Student: The target is homoarginine-6-hydroxylase 2-ODD-C23.2 from Arabidopsis thaliana: MVIYHRKVVFTYVRAKRFYHFLNIEMVTDFKSLLPVIDISPLLAKCDDFDMAEDAGVVEVVGKLDRACRDVGFFYVIGHGISDDLINKVKEMTHQFFELPYEEKLKIKITPTAGYRGYQRIGVNFTSGKQDMHEAIDCYREFKQGKHGDIGKVLEGPNQWPGNPQEYKDLMEKYIKLCTDLSRNILRGISLALGGSPYEFEGKMLRDPFWVMRIIGYPGVNQENVIGCGAHTDYGLLTLINQDDDKTALQVKNVDGDWIPAIPIPGSFICNIGDMLTILSNGVYQSTLHKVINNSPKYRVCVAFFYETNFEAEVEPLDIFKEKHPRKETSQVAKRVVYGQHLINKVLTTFANLVENS

The starting design is a 114-residue minibinder: DERVKRLIELAEELLKEAEELIKNGDLEELIKAAEWLLLEVKYLIFLARMLMEQGDLEAARRLLQLATELINLAQEIVDLALKLNPDSEEAKRLLEEVKKLIDRLEQLLEEIKN

The two are predicted to dock like this:
């Protein structure tokens, strides 16, 4: 309520004027808008063994359940990560992408670098159309040999920009905070599904892998330039930190309409992924989304993907099969091996990069 | 049921791993093991409270006894971690969590008596 004051009210007034033009009355949870969830009551209690009974937690859990059953995307406020840090991540990313091409190539993706590093504009395609973005790919680092022959492909350190000089330290702090935030949101989602707080911290989930894509979208003078084609996210939960002065992210709602994810300063956009769909026994569905650029301004998006353990064989959790049984005619959820899928995607993406260079 | 059985099996695996780490583990390994033991204790407490509400006090007692074994082992691991680095903020935080969970376990075991 008070947390929604100036920033949320500004976005709300703009959207309300649009809907009045269409003769549509404005509501907070209307299907044309993404929910805004203040998770501060959840975070205040998420380490307490009595958290499930706290009235503030129960309220947040209800909002998470509605958002995840409906659109699968929501804004997160009250998350405890400072505006200064959130903005500095974007500012330093802008500084890196402004460097001459030769400087950015010093950290280019190679097999020797564990498939970590910089990708230039125009080497990624979705459905046969060029994605107009550049990126840095980062993955959780792990001890040599930990994930066998399959994991060997991703061994080694991330390639962090040396300019700006503070980039690595900043991003490692940010990753730690995003990991903790994602885990705590997942405790709320676990309660929303009717489990204990800890259902997403079991043996195959308690040591999560993560992926980070640091993305730059060049400014365009054309309408409807594809920055990133339509897709769902693979993991459990995504936290999106994006520039707040232009709307480019679009989300497909349950009615099949593409709706804009209007940036709210100081918030994260949060969405569920394919592994959460499987784990929840299909109760929560991952959501198609895309990036369509209409702005002459350069835009930065830092996406953090919270995943399963690398070696996880992902299937519906027993408690959610019991609480949310599927009809016999429903397609049986496949058991998925996360690390094998990730490596296949990494190798395929790199082969396409080489071919299109 | 099957969930309780799997939970007991996971706890037994953690006990085995923790005993090996006490002999051979470095600070980072000890802290991670303690964190996972404490997570398991919290889950056991949650499930035991549900069983107490359902009136299955025998099953609840068994889960609380297992939680007590895990927390005692976590205490040993945290004490060893503090011997390796007395200034570890992570180990200090884990020690405070161990104390809180011991108090909670004692309360629940007393409630079952009554």

How does it sit?

Tutor: Every structure and every gain, loss or tie here is computed rather than measured. Binder helix 2 lays W36, L39, K42, Y43 and F46 along the target loop spanning S196 to D207. Helix 1 reaches target K203, D318 and I319, while helix 4 meets target F49 and D50. Swaps always refer to the binder.

Student: What does L10F+L30A do? L10 rests against target K203, and L30 has no lasting target contact.

Tutor: Predicted affinity is about unchanged, so neither swap is kept. F10 reaches target R206 as well as K203, with no evident benefit.

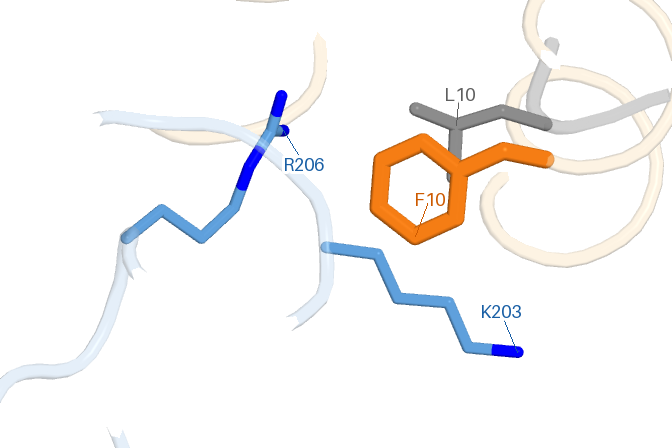
L10F beside target K203 and R206, with the old side chain gray, the new one orange and target residues blue. Only one of the repeated predictions is pictured each time, with dashes for its possible hydrogen bonds; the text follows the consensus of the predictions, so the two can differ.

Student: And L30A alone?

Tutor: This candidate ties in the prediction and is set aside. A30 also stays clear of the target, which probably explains the indifference.

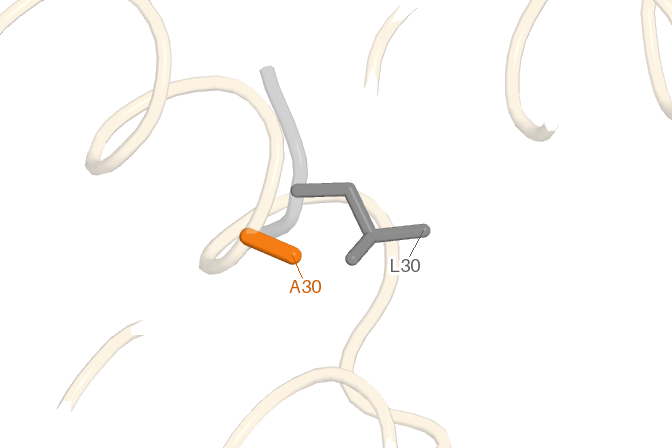
L30A, with no target residue close enough to draw.

Student: What about R6L+E13W+L30A? R6 and E13 form salt bridges with target D318 and K203, respectively.

Tutor: It comes out behind in the prediction, so the starting design stays. No reliable pose emerges. Removing two charge pairs is a plausible cause, since L30A alone is neutral.

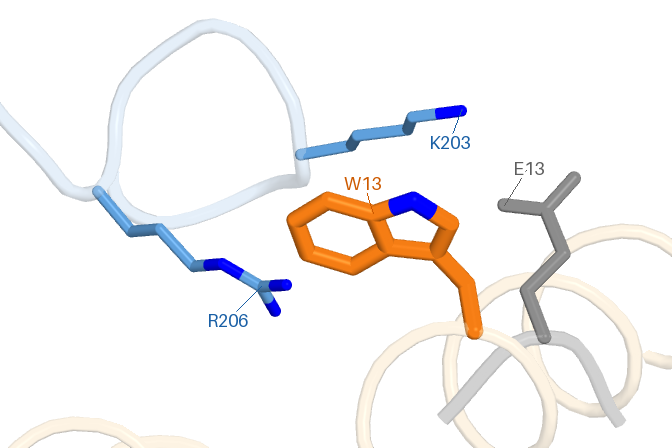
E13W with target K203 and R206.

Student: How does A11L+A18V fare? Neither alanine holds a target contact.

Tutor: Predicted affinity increases slightly, making this the best design so far. Neither new side chain engages the target, but binder L14 and E17 now meet target R206, while binder R3 and Y43 lose contacts. The added bulk may adjust how helix 1 sits.

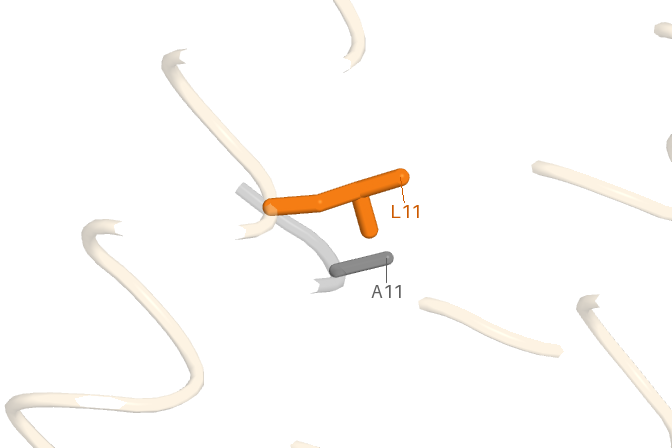
A11L, with the old binder laid onto the new pose and no target residue near enough to draw.

Student: From there, what about L10A+L11A+V18A+L47E? Of these, only L10 touches the target, at K203.

Tutor: It is predicted to bind much more tightly and is carried forward, undoing both previous swaps. A10 loses its contact, and E47 lies near target E199, a like charge. Binder Y43 regains a hydrogen bond to E199, and binder R6 pairs with target E322. These contacts do not readily explain so large a gain, and no single swap can take credit.

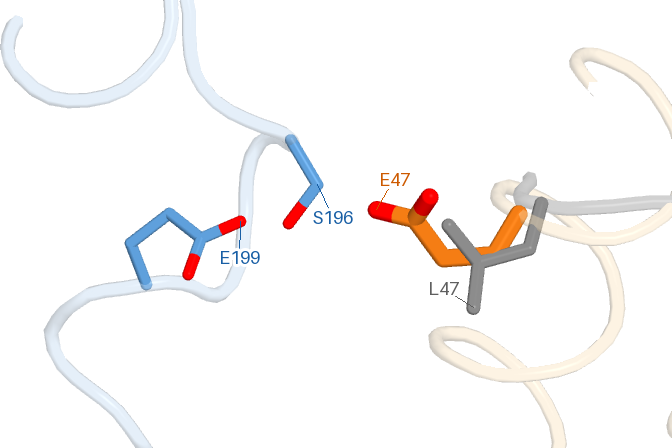
L47E near target S196 and E199.

Student: What happens with E35D+L39I+E40D+E47Y+L101A? L39 lies against target Y198 and E201, E47 near target E199, and L101 against target F49. E35 and E40 have no regular partners.

Tutor: It comes out slightly ahead in the prediction, and all five are kept. D40 forms a salt bridge with target R206, while Y47 rests on target S196 and hydrogen-bonds to E199. I39 and A101 retain their predecessors' partners, and D35 grazes target R183. The new charge pair and the replacement of repulsion with a hydrogen bond may both help.

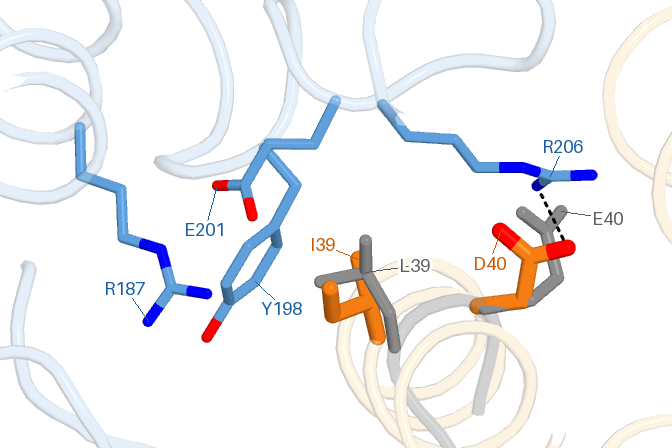
L39I and E40D among target R187, Y198, E201 and R206.

Student: And I39Y+Y47R+R49T? I39 and Y47 have the contacts just described, and R49 pairs with target D50 and E53.

Tutor: Predicted affinity decreases sharply, and the candidate is dropped. Y39 additionally reaches target G202, but R47 has no stable partner and T49 only brushes target E53. The pose shifts, and helix 1 loses its salt bridges to target D318 and K203. Lost polar contacts or extra bulk at 39 could be responsible.

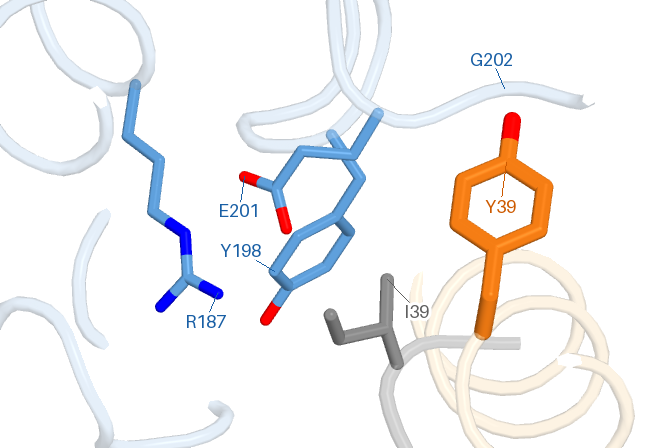
I39Y with target R187, Y198, E201 and G202.

Student: What of K32Y+K42M? K32 pairs with target D207, near positive R140 and K146. K42 lies against target F49 and Y198, near R187, and hydrogen-bonds to the backbone of D47.

Tutor: The pair is expected to reduce affinity and is not kept. Y32 hydrogen-bonds to D207 in place of the salt bridge, and M42 keeps the packing without the backbone bond. Together, the lysines' attractions seem to outweigh the nearby like charges.

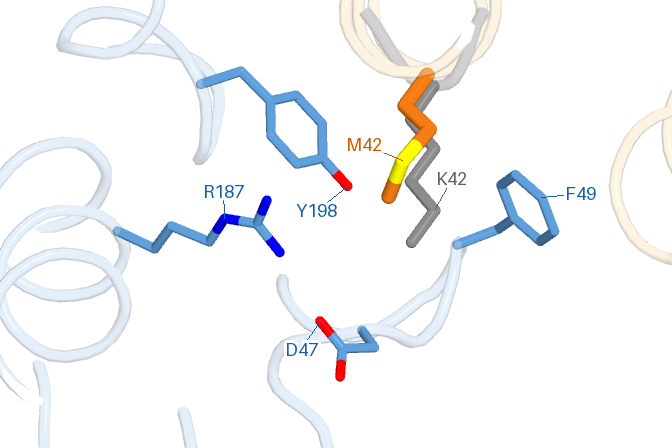
K42M with target D47, F49, R187 and Y198.

Student: How about E12R+E19K+I22L+L80A, all at positions without lasting target contact?

Tutor: Predicted affinity increases a little, giving a new best design so far. The new residues also stay off the target, although binder D35 gains a salt bridge with target R183. The contacts offer no direct explanation, so the effect may come through overall charge or helix packing.

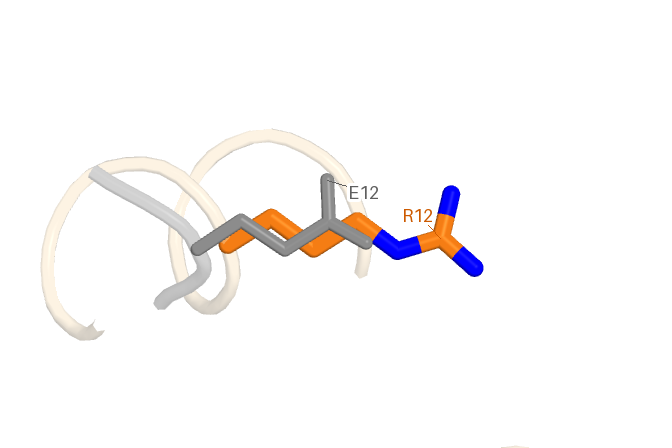
E12R, with no target residue within drawing range.

Student: And V4L+K5E? Neither old residue engages the target.

Tutor: The prediction is about level, so the best design so far stands. L4 and E5 likewise find no target partner, which fits the tie.

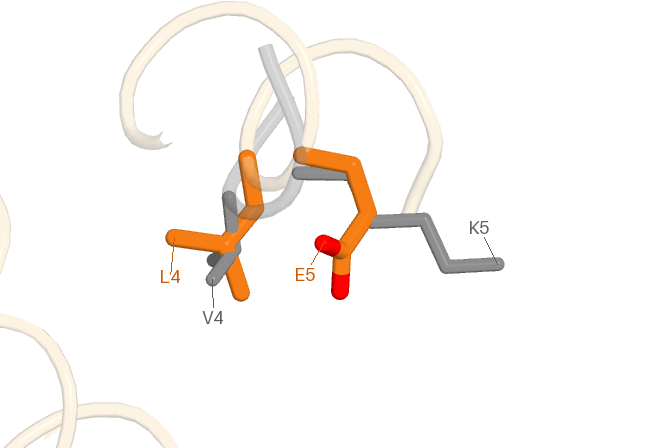
V4L and K5E, with no target residue close enough to show.

Student: What does E13Y+K42Y+R49H do? E13 pairs with target K203, K42 meets target D47, F49 and Y198, and R49 pairs with target D50 and E53.

Tutor: It is predicted to bind far more weakly and is discarded. Y13 lies against K203 and Y42 against F49 and Y198, while H49 loses touch. The original salt bridges and backbone bond are gone, suggesting that aromatic packing cannot replace them all.

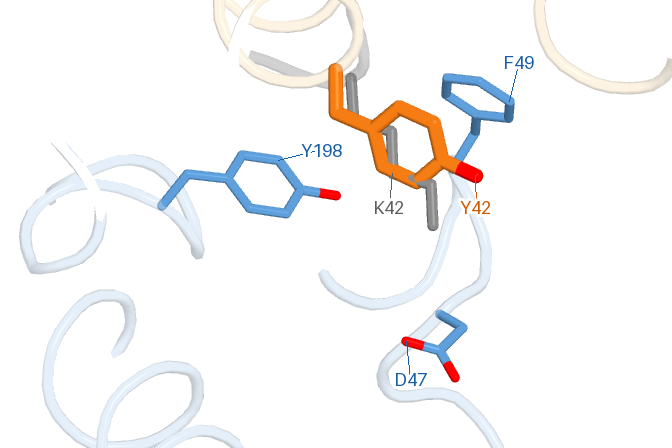
K42Y beside target D47, F49 and Y198.

Student: What about A33M, where the alanine has no consistent target contact?

Tutor: Predicted affinity hardly moves, and alanine stays. M33 finds no partner either. A salt bridge between binder D26 and target K143 disappears, but so do some like-charge encounters, perhaps balancing out.

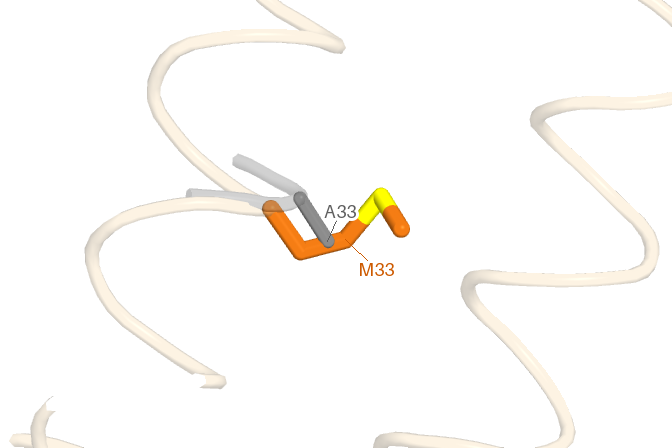
A33M, with no target residue near enough to draw.

Student: And V4L+E9R+A10R? None of the old residues has a steady hold on the target.

Tutor: These are expected to enhance affinity slightly and are carried forward. R10 hydrogen-bonds to the backbone of target Y198 and E201 and rests on G202, despite nearby R206. L4 and R9 stay off the target. Arginine's reach to backbone carbonyls is a plausible contributor, though it is not tested alone.

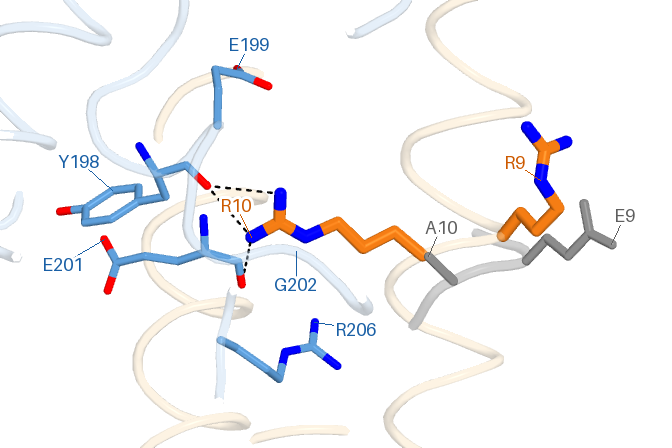
A10R and E9R with target Y198, E199, E201, G202 and R206.

Student: How does R10Q+R104M fare? R10 holds that loop, while R104 lies on target F49 and pairs with D50.

Tutor: Predicted affinity decreases, so both arginines stay. Q10 loses the loop, and M104 keeps F49 but cannot form the salt bridge. Either loss could matter.

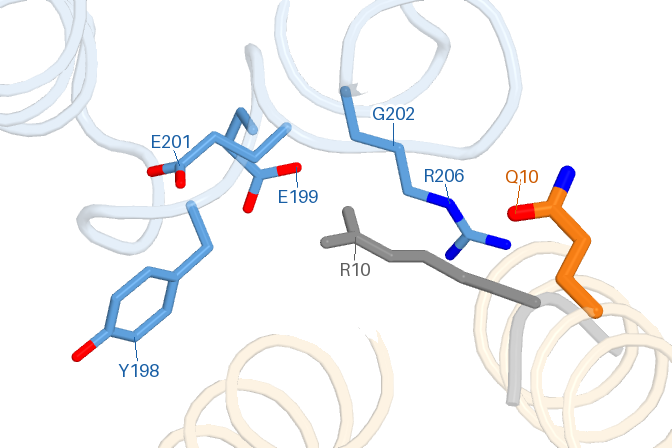
R10Q with target Y198, E199, E201, G202 and R206.

Student: And K42N, at the lysine touching target D47, F49 and Y198?

Tutor: It is predicted to bind about equally well and is not adopted. N42 keeps F49 and Y198 without the backbone bond to D47. That bond therefore looks dispensable, and the earlier losses involving position 42 may reflect the accompanying swaps or side-chain shape.

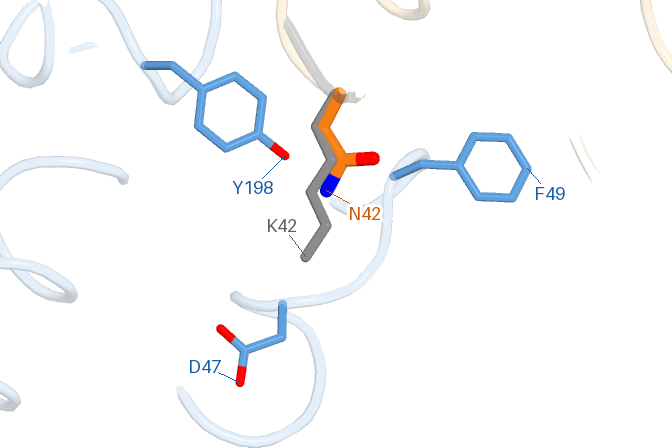
K42N beside target D47, F49 and Y198.

Student: Which design is best overall?

Tutor: The one reached with V4L+E9R+A10R, predicted to bind far more tightly than the start, with a confidently modelled interface: DERLKRLIRRARELLKEAKELLKNGDLEELIKAADWLLIDVKYLIFYARMLMEQGDLEAARRLLQLATELINLAQEIVDAALKLNPDSEEAKRLLEEVKKAIDRLEQLLEEIKN

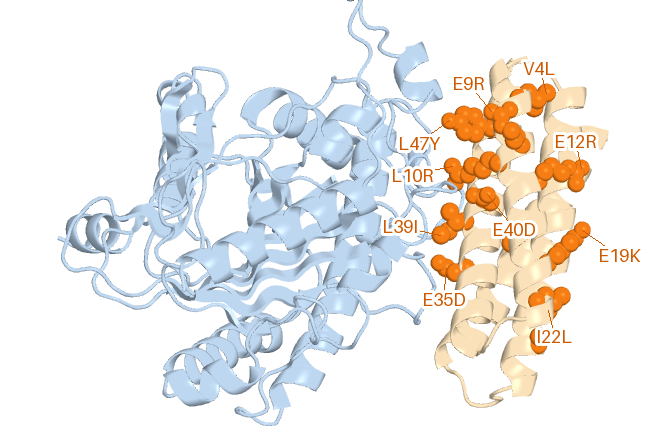
The final complex, with the target pale blue, the binder pale orange and side chains that differ from the start as orange spheres.

Student: What does this target want from a binder?

Tutor: The predictions favor a largely aromatic helix 2 face, with W36, I39, Y43, F46 and Y47 against the target loop from S196 to D207, although W36, Y43 and F46 are never varied. Tyrosine at 47 offers both packing and a hydrogen bond, and arginine at 10 reaches the loop's backbone. Binder K42, I45, A101 and R104 cover target F49, with asparagine tolerated at 42.

Around that face, they favor complementary charges: binder R49 and R104 at target D50, binder R3 and R6 at target E322, binder K32 at target D207, and binder D40 at target R206. They disfavor trading several such charged residues for uncharged ones, and added bulk at 39 deserves caution. Most swaps come in groups, so this overall pattern is better supported than any single contact.